The target is diphthine synthase from a Hadesarchaea archaeon, an enzyme involved in making the modified histidine diphthamide; the sequence used here may be just one domain of it.

Target sequence: MMLIFVGLGLCSHKGLPLRGLELARDSDWVYMEHYTSLLPELDLRELEGWVGKPVKVVDRQTLEENPEEILERARKGKVVLLVPGDSMVATTHVDLRLRAEKRGIPTLVVPSSSILSAAPA

The site is a helix and its neighboring loops, mixing hydrophobic and charged side chains. Against it sits a helical minibinder of 94 residues.

Starting binder: HEIDERRRIIIKIVFIILNLLKKVMEKAEKQGNEEAQKFVNEAIEEVYELYDLFERRVKEGEDDEEIRLLFIILIEAFLQMMEEIKEFYEELNQ

Predicted complex (target, then binder):
Amino acid sequence: MMLIFVGLGLCSHKGLPLRGLELARDSDWVYMEHYTSLLPELDLRELEGWVGKPVKVVDRQTLEENPEEILERARKGKVVLLVPGDSMVATTHVDLRLRAEKRGIPTLVVPSSSILSAAPA
Amino acid sequence: HEIDERRRIIIKIVFIILNLLKKVMEKAEKQGNEEAQKFVNEAIEEVYELYDLFERRVKEGEDDEEIRLLFIILIEAFLQMMEEIKEFYEELNQ
Repeated sequence: MMLIFVGLGLCSHKGLPLRGLELARDSDWVYMEHYTSLLPELDLRELEGWVGKPVKVVDRQTLEENPEEILERARKGKVVLLVPGDSMVATTHVDLRLRAEKRGIPTLVVPSSSILSAAPA
Repeated sequence: HEIDERRRIIIKIVFIILNLLKKVMEKAEKQGNEEAQKFVNEAIEEVYELYDLFERRVKEGEDDEEIRLLFIILIEAFLQMMEEIKEFYEELNQ
């Protein structure tokens, strides 16, 4: 049981850190937050190929107002939420993280670029 | 009270972040870099939204444990934001 937030950076899914990709591959469910067409270089099909499973796109309103599917699945297994790494994401993360932790669901945040945690072998 | 001390810590971090963002904006303006200026403006909005989240939960009378958990999560978010701002600034210097 775990809810993992993985930052995508400011541009596209190509900002996905290696550690985040590994966690997404090992998870039971993968979601991605999308709230505008701000990431025109995003290729969802390519991202799903990298992750090896479907990626369900959710909007900011769902994360803020009705995150119950995500929280219920995170209680049962591992959920990765891929998040654009701009300033709007941090507020949404904090609130959702708080809700998860209050329910006893451990949370983890993997930043969009991390030299130490994402370094290739 | 402990809430007031946490508020003071958050405010200090907010000032540090806003000063970093001021440096990024000055560089972005000299370069005519509209994407970097947008980054700074969005980051400023996020800083205020995070501060507002803290104050809203305090005003709603959340229990002490929830406020402590929120404080820890917020500090982690601010620290991550500081790292992102610093990395972005270094990219502008290339």

All structures and binding effects described here are inferred by computation, not observed in experiments. Each candidate is compared with the parent, the best design so far, and every replacement is in the binder.

## Positions 42 and 73

What do Glu42Pro and Ile73Phe do together? Predicted binding is essentially unchanged, so the parent stays. Proline removes a negative charge near the target's Asp86. Phenylalanine keeps the target's Arg97 and Leu98 but trades Val94 for Glu101, and binder Leu50 also leaves Val94. Relieved repulsion may offset the lost packing.

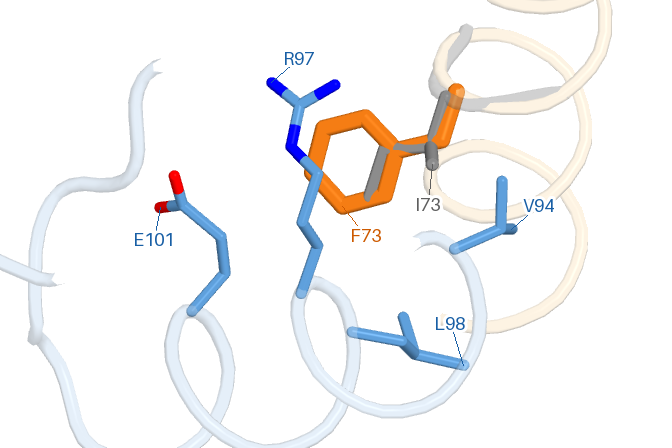
Ile73Phe beside Val94, Arg97, Leu98 and Glu101, with the old side chain gray, the new one orange and target residues blue. The close-ups each come from a single predicted structure, whose polar contacts are dashed; only those that persist from model to model count as bonds in the text.

## Positions 46 and 49

How do Glu46Ile and Glu49His fare? They are predicted to impair binding, and are dropped. Glu46 hydrogen-bonds to the target's Thr91 and the backbone of Ala90 and Thr91, which isoleucine's side chain cannot do. Glu49 forms a salt bridge with target Arg60. Without these glutamates, the model cannot place the binder reliably.

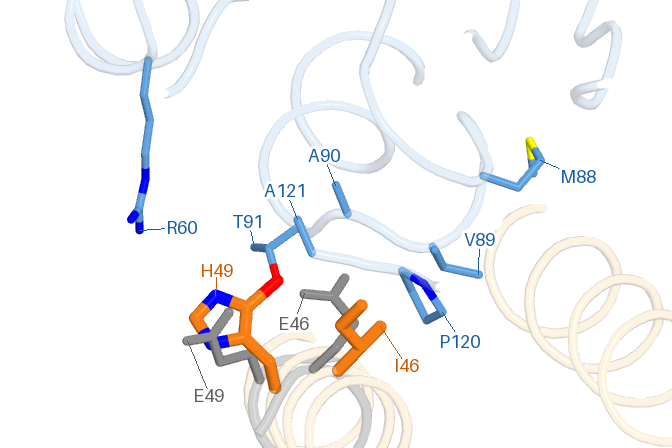
Glu46Ile and Glu49His near the target's Arg60, Ala90 and Thr91.

## Positions 74, 76 and 87

What about Leu74Ile, Glu76Gln and Glu87Asp? This is a poorer predicted binder, with an uncertain placement, and the parent stands. In the parent, Leu74 rests on target Val94, Glu76 pairs with target Arg97, and Glu87 has no stable partner. Neutral glutamine cannot form that salt bridge, one plausible cause.

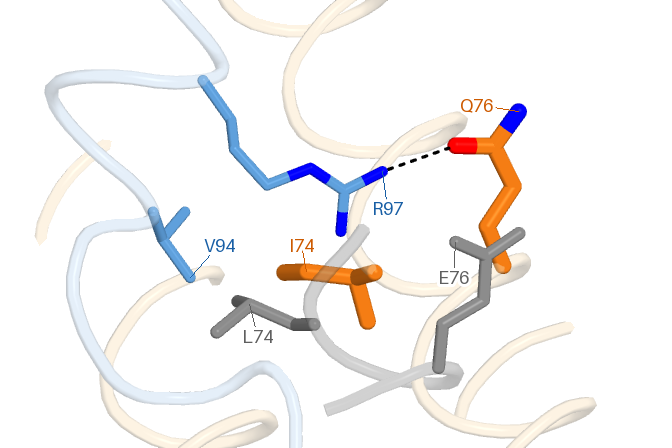
Glu76Gln and Leu74Ile with the target's Val94 and Arg97.

## Positions 39, 69 and 72

Where do Phe39Tyr, Leu69Ile and Ile72Arg lead? To a predicted gain, and a new parent. Position 72, previously without a steady contact, now forms a salt bridge with target Glu101, despite lying near the positive Arg97. Ile69 adds target Lys102 to its packing on Leu98 and Glu101, while Tyr39 gives up target Leu10 and only grazes Asp86. The charge pair may help, but its share cannot be separated.

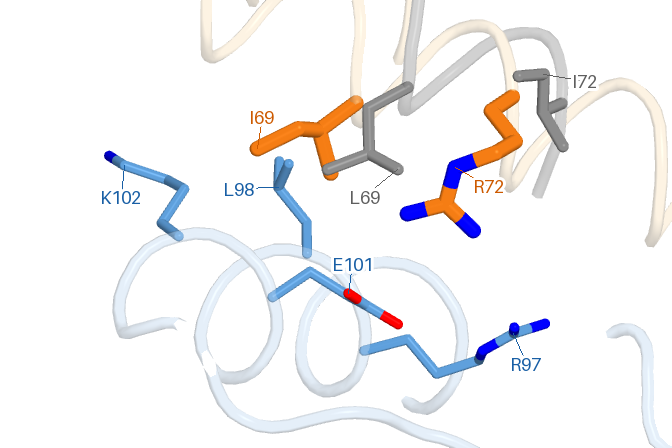
Leu69Ile and Ile72Arg facing the target's Arg97, Leu98, Glu101 and Lys102.

## Positions 70 and 91

What follows from Leu70Val and Glu91Tyr? Binding is predicted to improve, and both are carried forward. Each new side chain actually touches little: Val70 draws back from target Leu98, and position 91 leaves target Leu116 to brush Ala119. However, binder Leu53 and Leu74 now reach Leu98, and Leu50 meets target Thr91. This repacking may outweigh binder Glu66 losing its salt bridge to target Lys102.

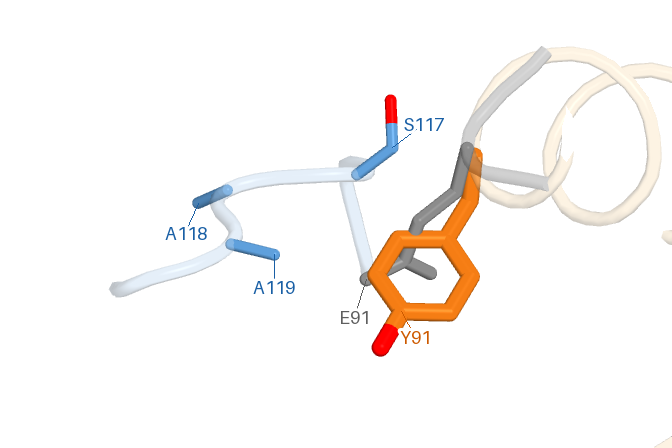
Glu91Tyr near the target's Ser117, Ala118 and Ala119, with the old binder laid onto the new pose.

## Positions 42 and 84

How does the model judge Glu42Met with Glu84Val? The candidate is far less likely to bind, and is set aside. Position 42 is marginal before and after. Glu84, though, hydrogen-bonds to the backbone of the target's Met88 and Val89. Valine meets target Ile115 instead and cannot satisfy those exposed backbone groups, probably the greater cost.

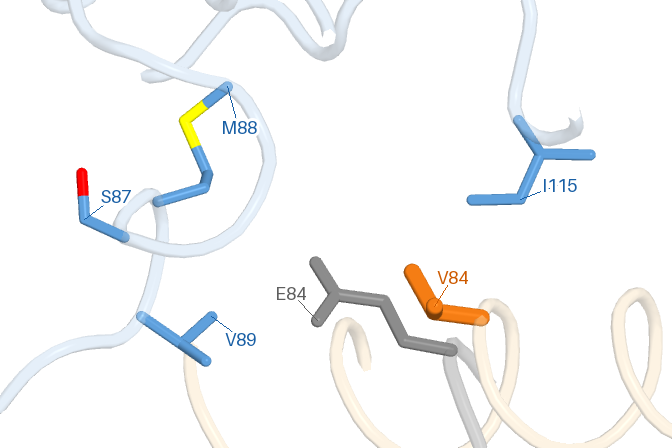
Glu84Val with the target's Ser87, Met88, Val89 and Ile115.

## Positions 53, 87 and 91

Next come Leu53Phe, Glu87Pro and Tyr91His: what happens? The result is a predicted loss, so none is kept. Phe53 retains the target's Val94, Asp95 and Leu98 but loses Thr91, and binder Arg57 loses its salt bridge to Asp95. The ring may be too bulky here, and proline may disturb the third helix. Positions 87 and 91 have little contact to lose.

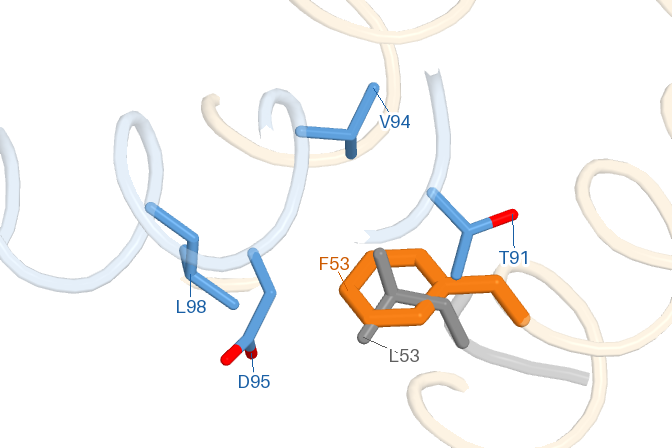
Leu53Phe against the target's Thr91, Val94, Asp95 and Leu98.

## Positions 10 and 15

What is the effect of Ile10Leu and Phe15Lys? They make a much poorer predicted binder, and the parent remains. Neither position steadily touches the target, before or after, so direct contacts do not explain it. Altering the first helix may shift the bundle, since binder Leu53 slips off target Asp95 and Leu74 off target Val94.

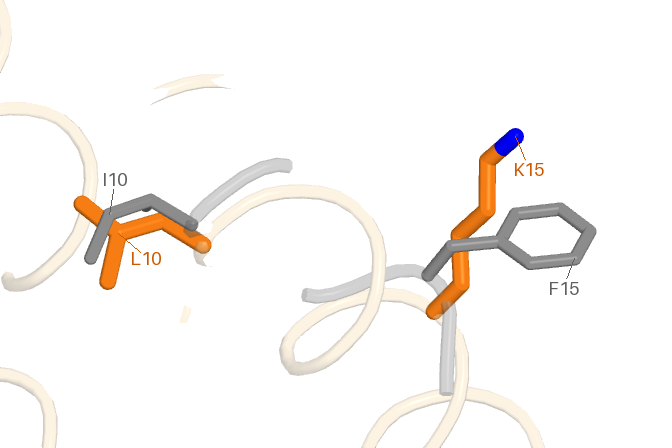
Ile10Leu and Phe15Lys, with no target residue close enough to draw.

## Positions 46 and 73

And Glu46Pro with Ile73His? These are predicted to impair binding severely, and are discarded. No dependable complex emerges. Proline cannot make Glu46's hydrogen bonds to target Thr91 and tends to break helices. Histidine puts a polar ring where Ile73 lies against the target's Arg97, Leu98 and Glu101. Either could be responsible.

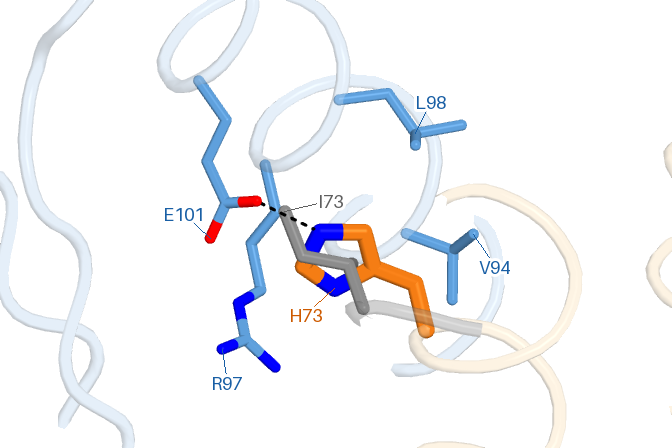
Ile73His among the target's Val94, Arg97, Leu98 and Glu101.

## Positions 49 and 91

What comes of Glu49His and Tyr91Ile? A large predicted loss leaves the parent in place. The old residues only skim the target's Thr91 and Ala119, and the new ones find no lasting contact. The binder shifts, taking its Leu53 off the target's Thr91, Asp95 and Leu98. Peripheral residues may therefore influence how the center sits.

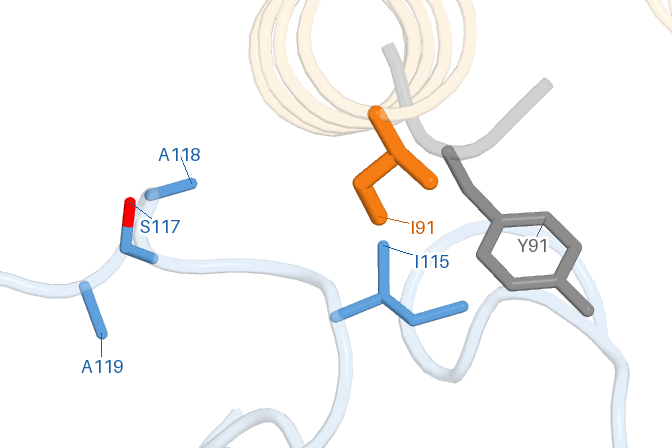
Tyr91Ile near the target's Ile115, Ser117, Ala118 and Ala119.

## Positions 43, 49 and 57

How about Ala43Val, Glu49Arg and Arg57Leu? By the model, this candidate is much less likely to bind, and it goes no further. Its position on the target is unresolved. In the parent, Ala43 contacts target Met88, Glu49 grazes Thr91, and Arg57 lies along Leu98 while pairing with Asp95. Leucine cannot supply that charge, which may contribute.

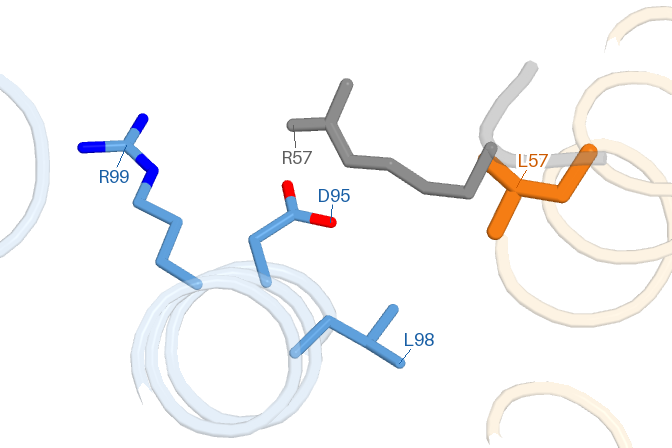
Arg57Leu beside the target's Asp95, Leu98 and Arg99.

## Positions 73 and 87

What does Ile73Phe do alongside Glu87Lys? Predicted binding falls sharply, with no trustworthy placement, so the parent is retained. Ile73 sits on the target's Arg97, Leu98 and Glu101, whereas Glu87 merely brushes the loop around Ile115. Phenylalanine was tolerated earlier, so the charge reversal or the changed surroundings of position 73 may be the difficulty.

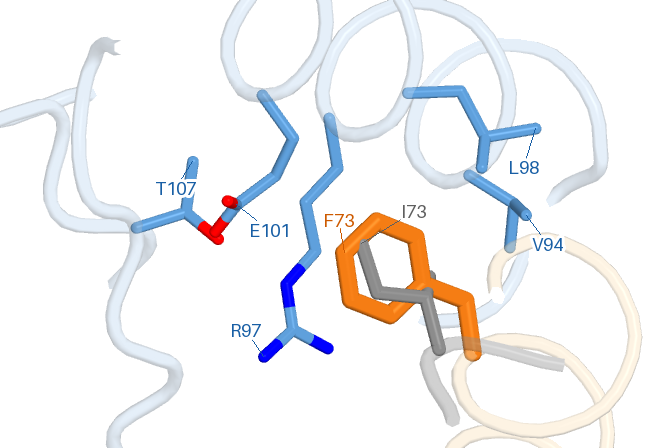
Ile73Phe with the target's Val94, Arg97, Leu98, Glu101 and Thr107.

## Positions 43 and 66

How do Ala43Glu and Glu66Ile compare with the parent? They give a far poorer predicted binder and are not adopted. Ile66 gains packing on target Lys102, but position 43 loses target Met88, and binder Leu53 leaves the target's Thr91 and Asp95. An added contact at the edge apparently does not repay a looser center.

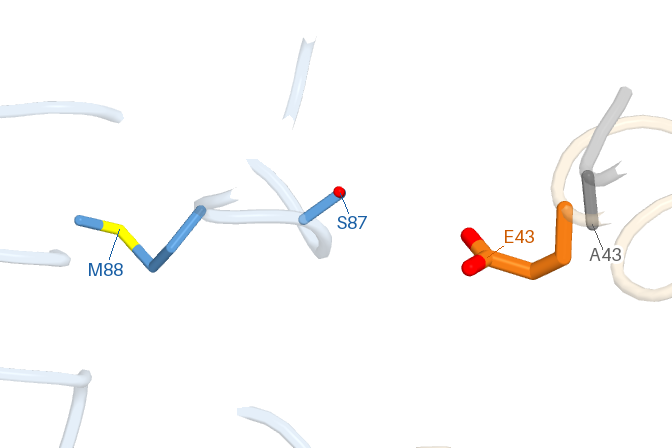
Ala43Glu next to the target's Ser87 and Met88.

## Positions 49 and 57

What if Glu49Lys accompanies Arg57Ile? The pair is predicted to impair binding greatly, and is dropped. Lys49 settles against target Thr91, but Ile57 cannot pair with target Asp95 and scarcely reaches Leu98. The binder moves, and its Leu53 loses the target's Thr91, Val94 and Asp95. Arg57 may hold this end in register, although position 49 changes in both candidates that replace it.

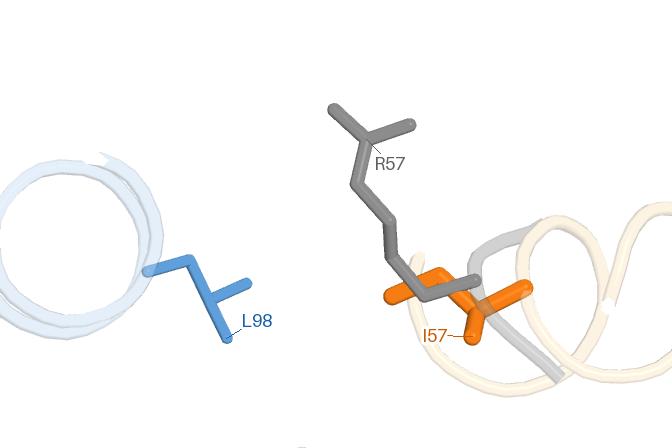
Arg57Ile near the target's Leu98, with the old binder laid onto the new pose.

## Positions 42 and 46

What do Glu42Tyr and Glu46Gln bring? A large predicted loss, so the parent holds. Tyr42 gains contact with target Asp86, but Gln46 loses the hydrogen bonds to target Thr91. Glutamine nearly matches glutamate in size, which suggests that the charged carboxylate, a stronger hydrogen-bond acceptor, is what suits this spot.

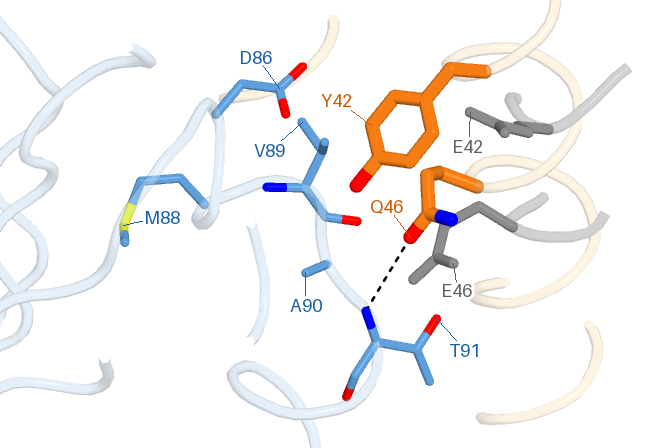
Glu46Gln and Glu42Tyr along the target's Asp86, Met88, Val89, Ala90 and Thr91.

## Positions 46 and 80

Where does Glu46Lys with Gln80His land? It is less likely to bind, by the model, and is not kept. His80 preserves glutamine's packing on target Val89. Lys46, a donor replacing an acceptor, loses the bonds to target Thr91, and the binder shifts. That makes position 46 the likelier cause.

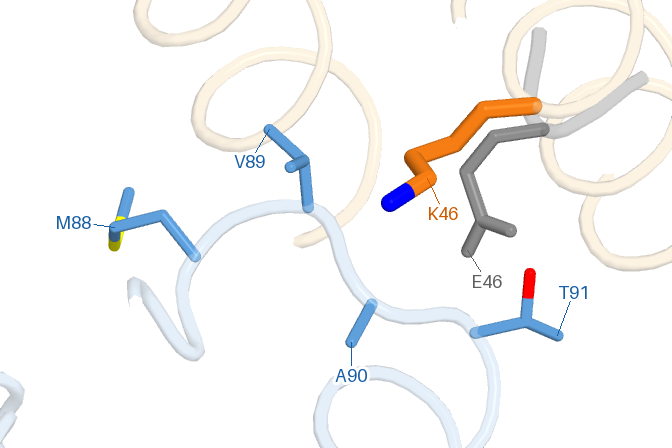
Glu46Lys facing the target's Met88, Val89, Ala90 and Thr91.

## Positions 42 and 80

What happens with Glu42Ile and Gln80Phe? The candidate is a much poorer predicted binder, and the parent continues. Glu42 only grazes target Met88, while Gln80 rests on target Val89. Phenylalanine might crowd that loop, but the modelled complex is too uncertain to tell.

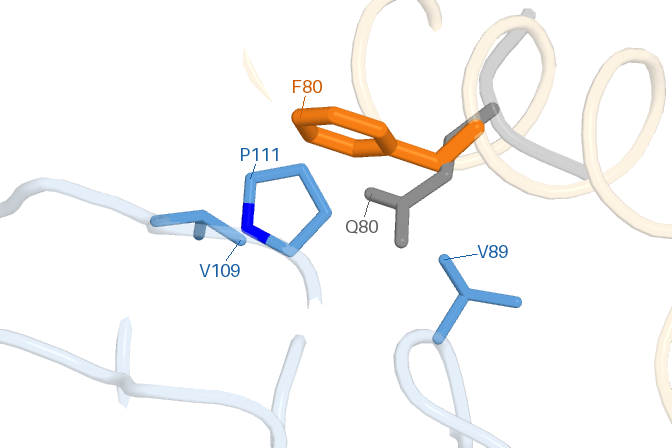
Gln80Phe near the target's Val89, Val109 and Pro111.

## Positions 43 and 66 again

How do Ala43Asn and Glu66Asp turn out? They are predicted to improve binding, and this candidate becomes the parent. Asn43 gives up target Met88, and Asp66, like glutamate, only just reaches target Lys102. Binder Ala77 gains target Val89, hinting at a subtle reseating, but the replacements' own contacts do not explain the gain.

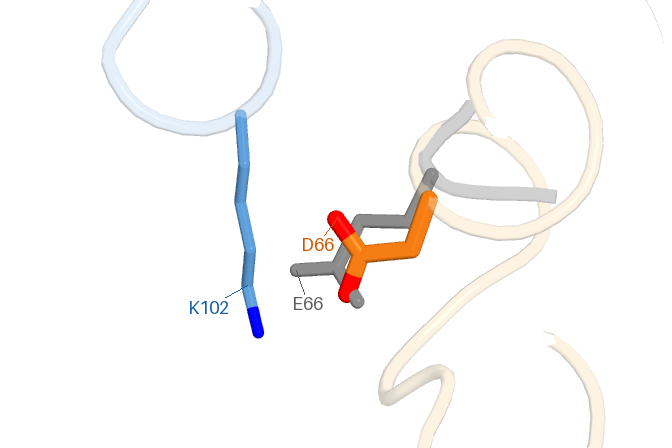
Glu66Asp beside the target's Lys102.

## Positions 46 and 50

What about Glu46Asp with Leu50Asn? Binding is predicted to suffer badly, and both are left behind. Aspartate keeps the charge but loses the hydrogen bonds to target Thr91, perhaps because it is shorter. Asn50 bonds to the backbone of target Val89 but abandons leucine's packing on Thr91 and Val94. Binder Glu84 also loses its bond to target Met88.

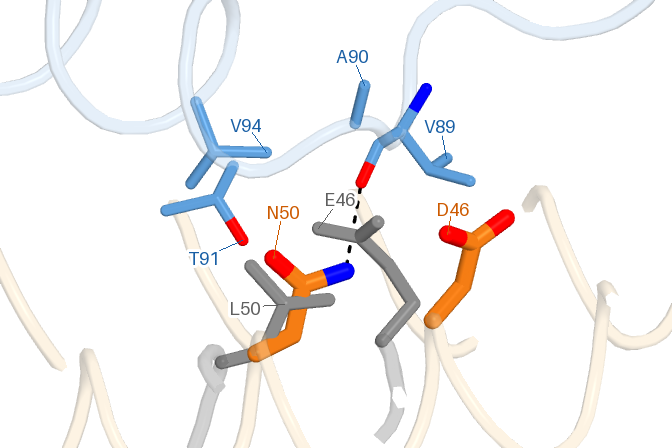
Leu50Asn and Glu46Asp with the target's Val89, Ala90, Thr91 and Val94.

## The resulting design

The best design carries Phe39Tyr, Ala43Asn, Glu66Asp, Leu69Ile, Leu70Val, Ile72Arg and Glu91Tyr. It is a far better predicted binder than the start, with a confidently modelled interface.

Final binder: HEIDERRRIIIKIVFIILNLLKKVMEKAEKQGNEEAQKYVNENIEEVYELYDLFERRVKEGEDDEDIRIVFRILIEAFLQMMEEIKEFYEYLNQ

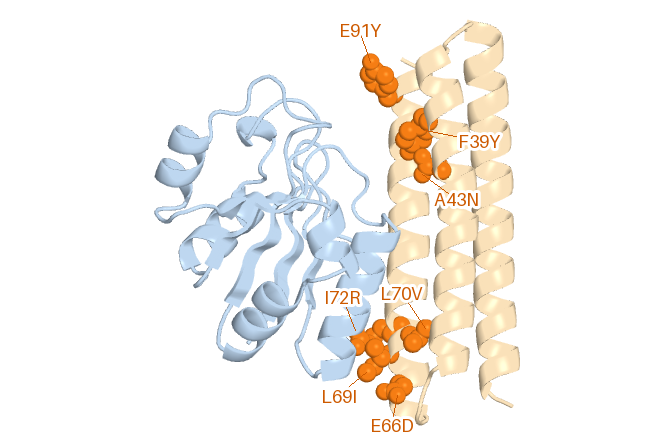
The final complex, with the target pale blue, the binder pale orange and side chains that differ from the start as orange spheres.

## What this target wants

The predictions favor a hydrophobic center, with binder Leu50, Leu53, Ile73, Leu74, Ala77 and Met81 together covering the target's Val89, Thr91, Val94 and Leu98. Binder Gln80 also rests on Val89, and Ile69 on Glu101.

Around that center, they favor precisely placed polar groups. Binder Glu46 hydrogen-bonds to target Thr91, and Glu84 to target Ser87 and the backbone of Met88. Binder Arg57, Arg72 and Glu76 complement the target's Asp95, Glu101 and Arg97, respectively.

Because replacements always come in groups, individual roles remain inferences. Still, the predictions argue against replacing Glu46, even with glutamine or aspartate, removing the charges at 57, 76 or 84, or making the center polar. They also counsel care at the rim and in the first helix, where changes with little direct contact accompany losses in Leu53's packing against the target.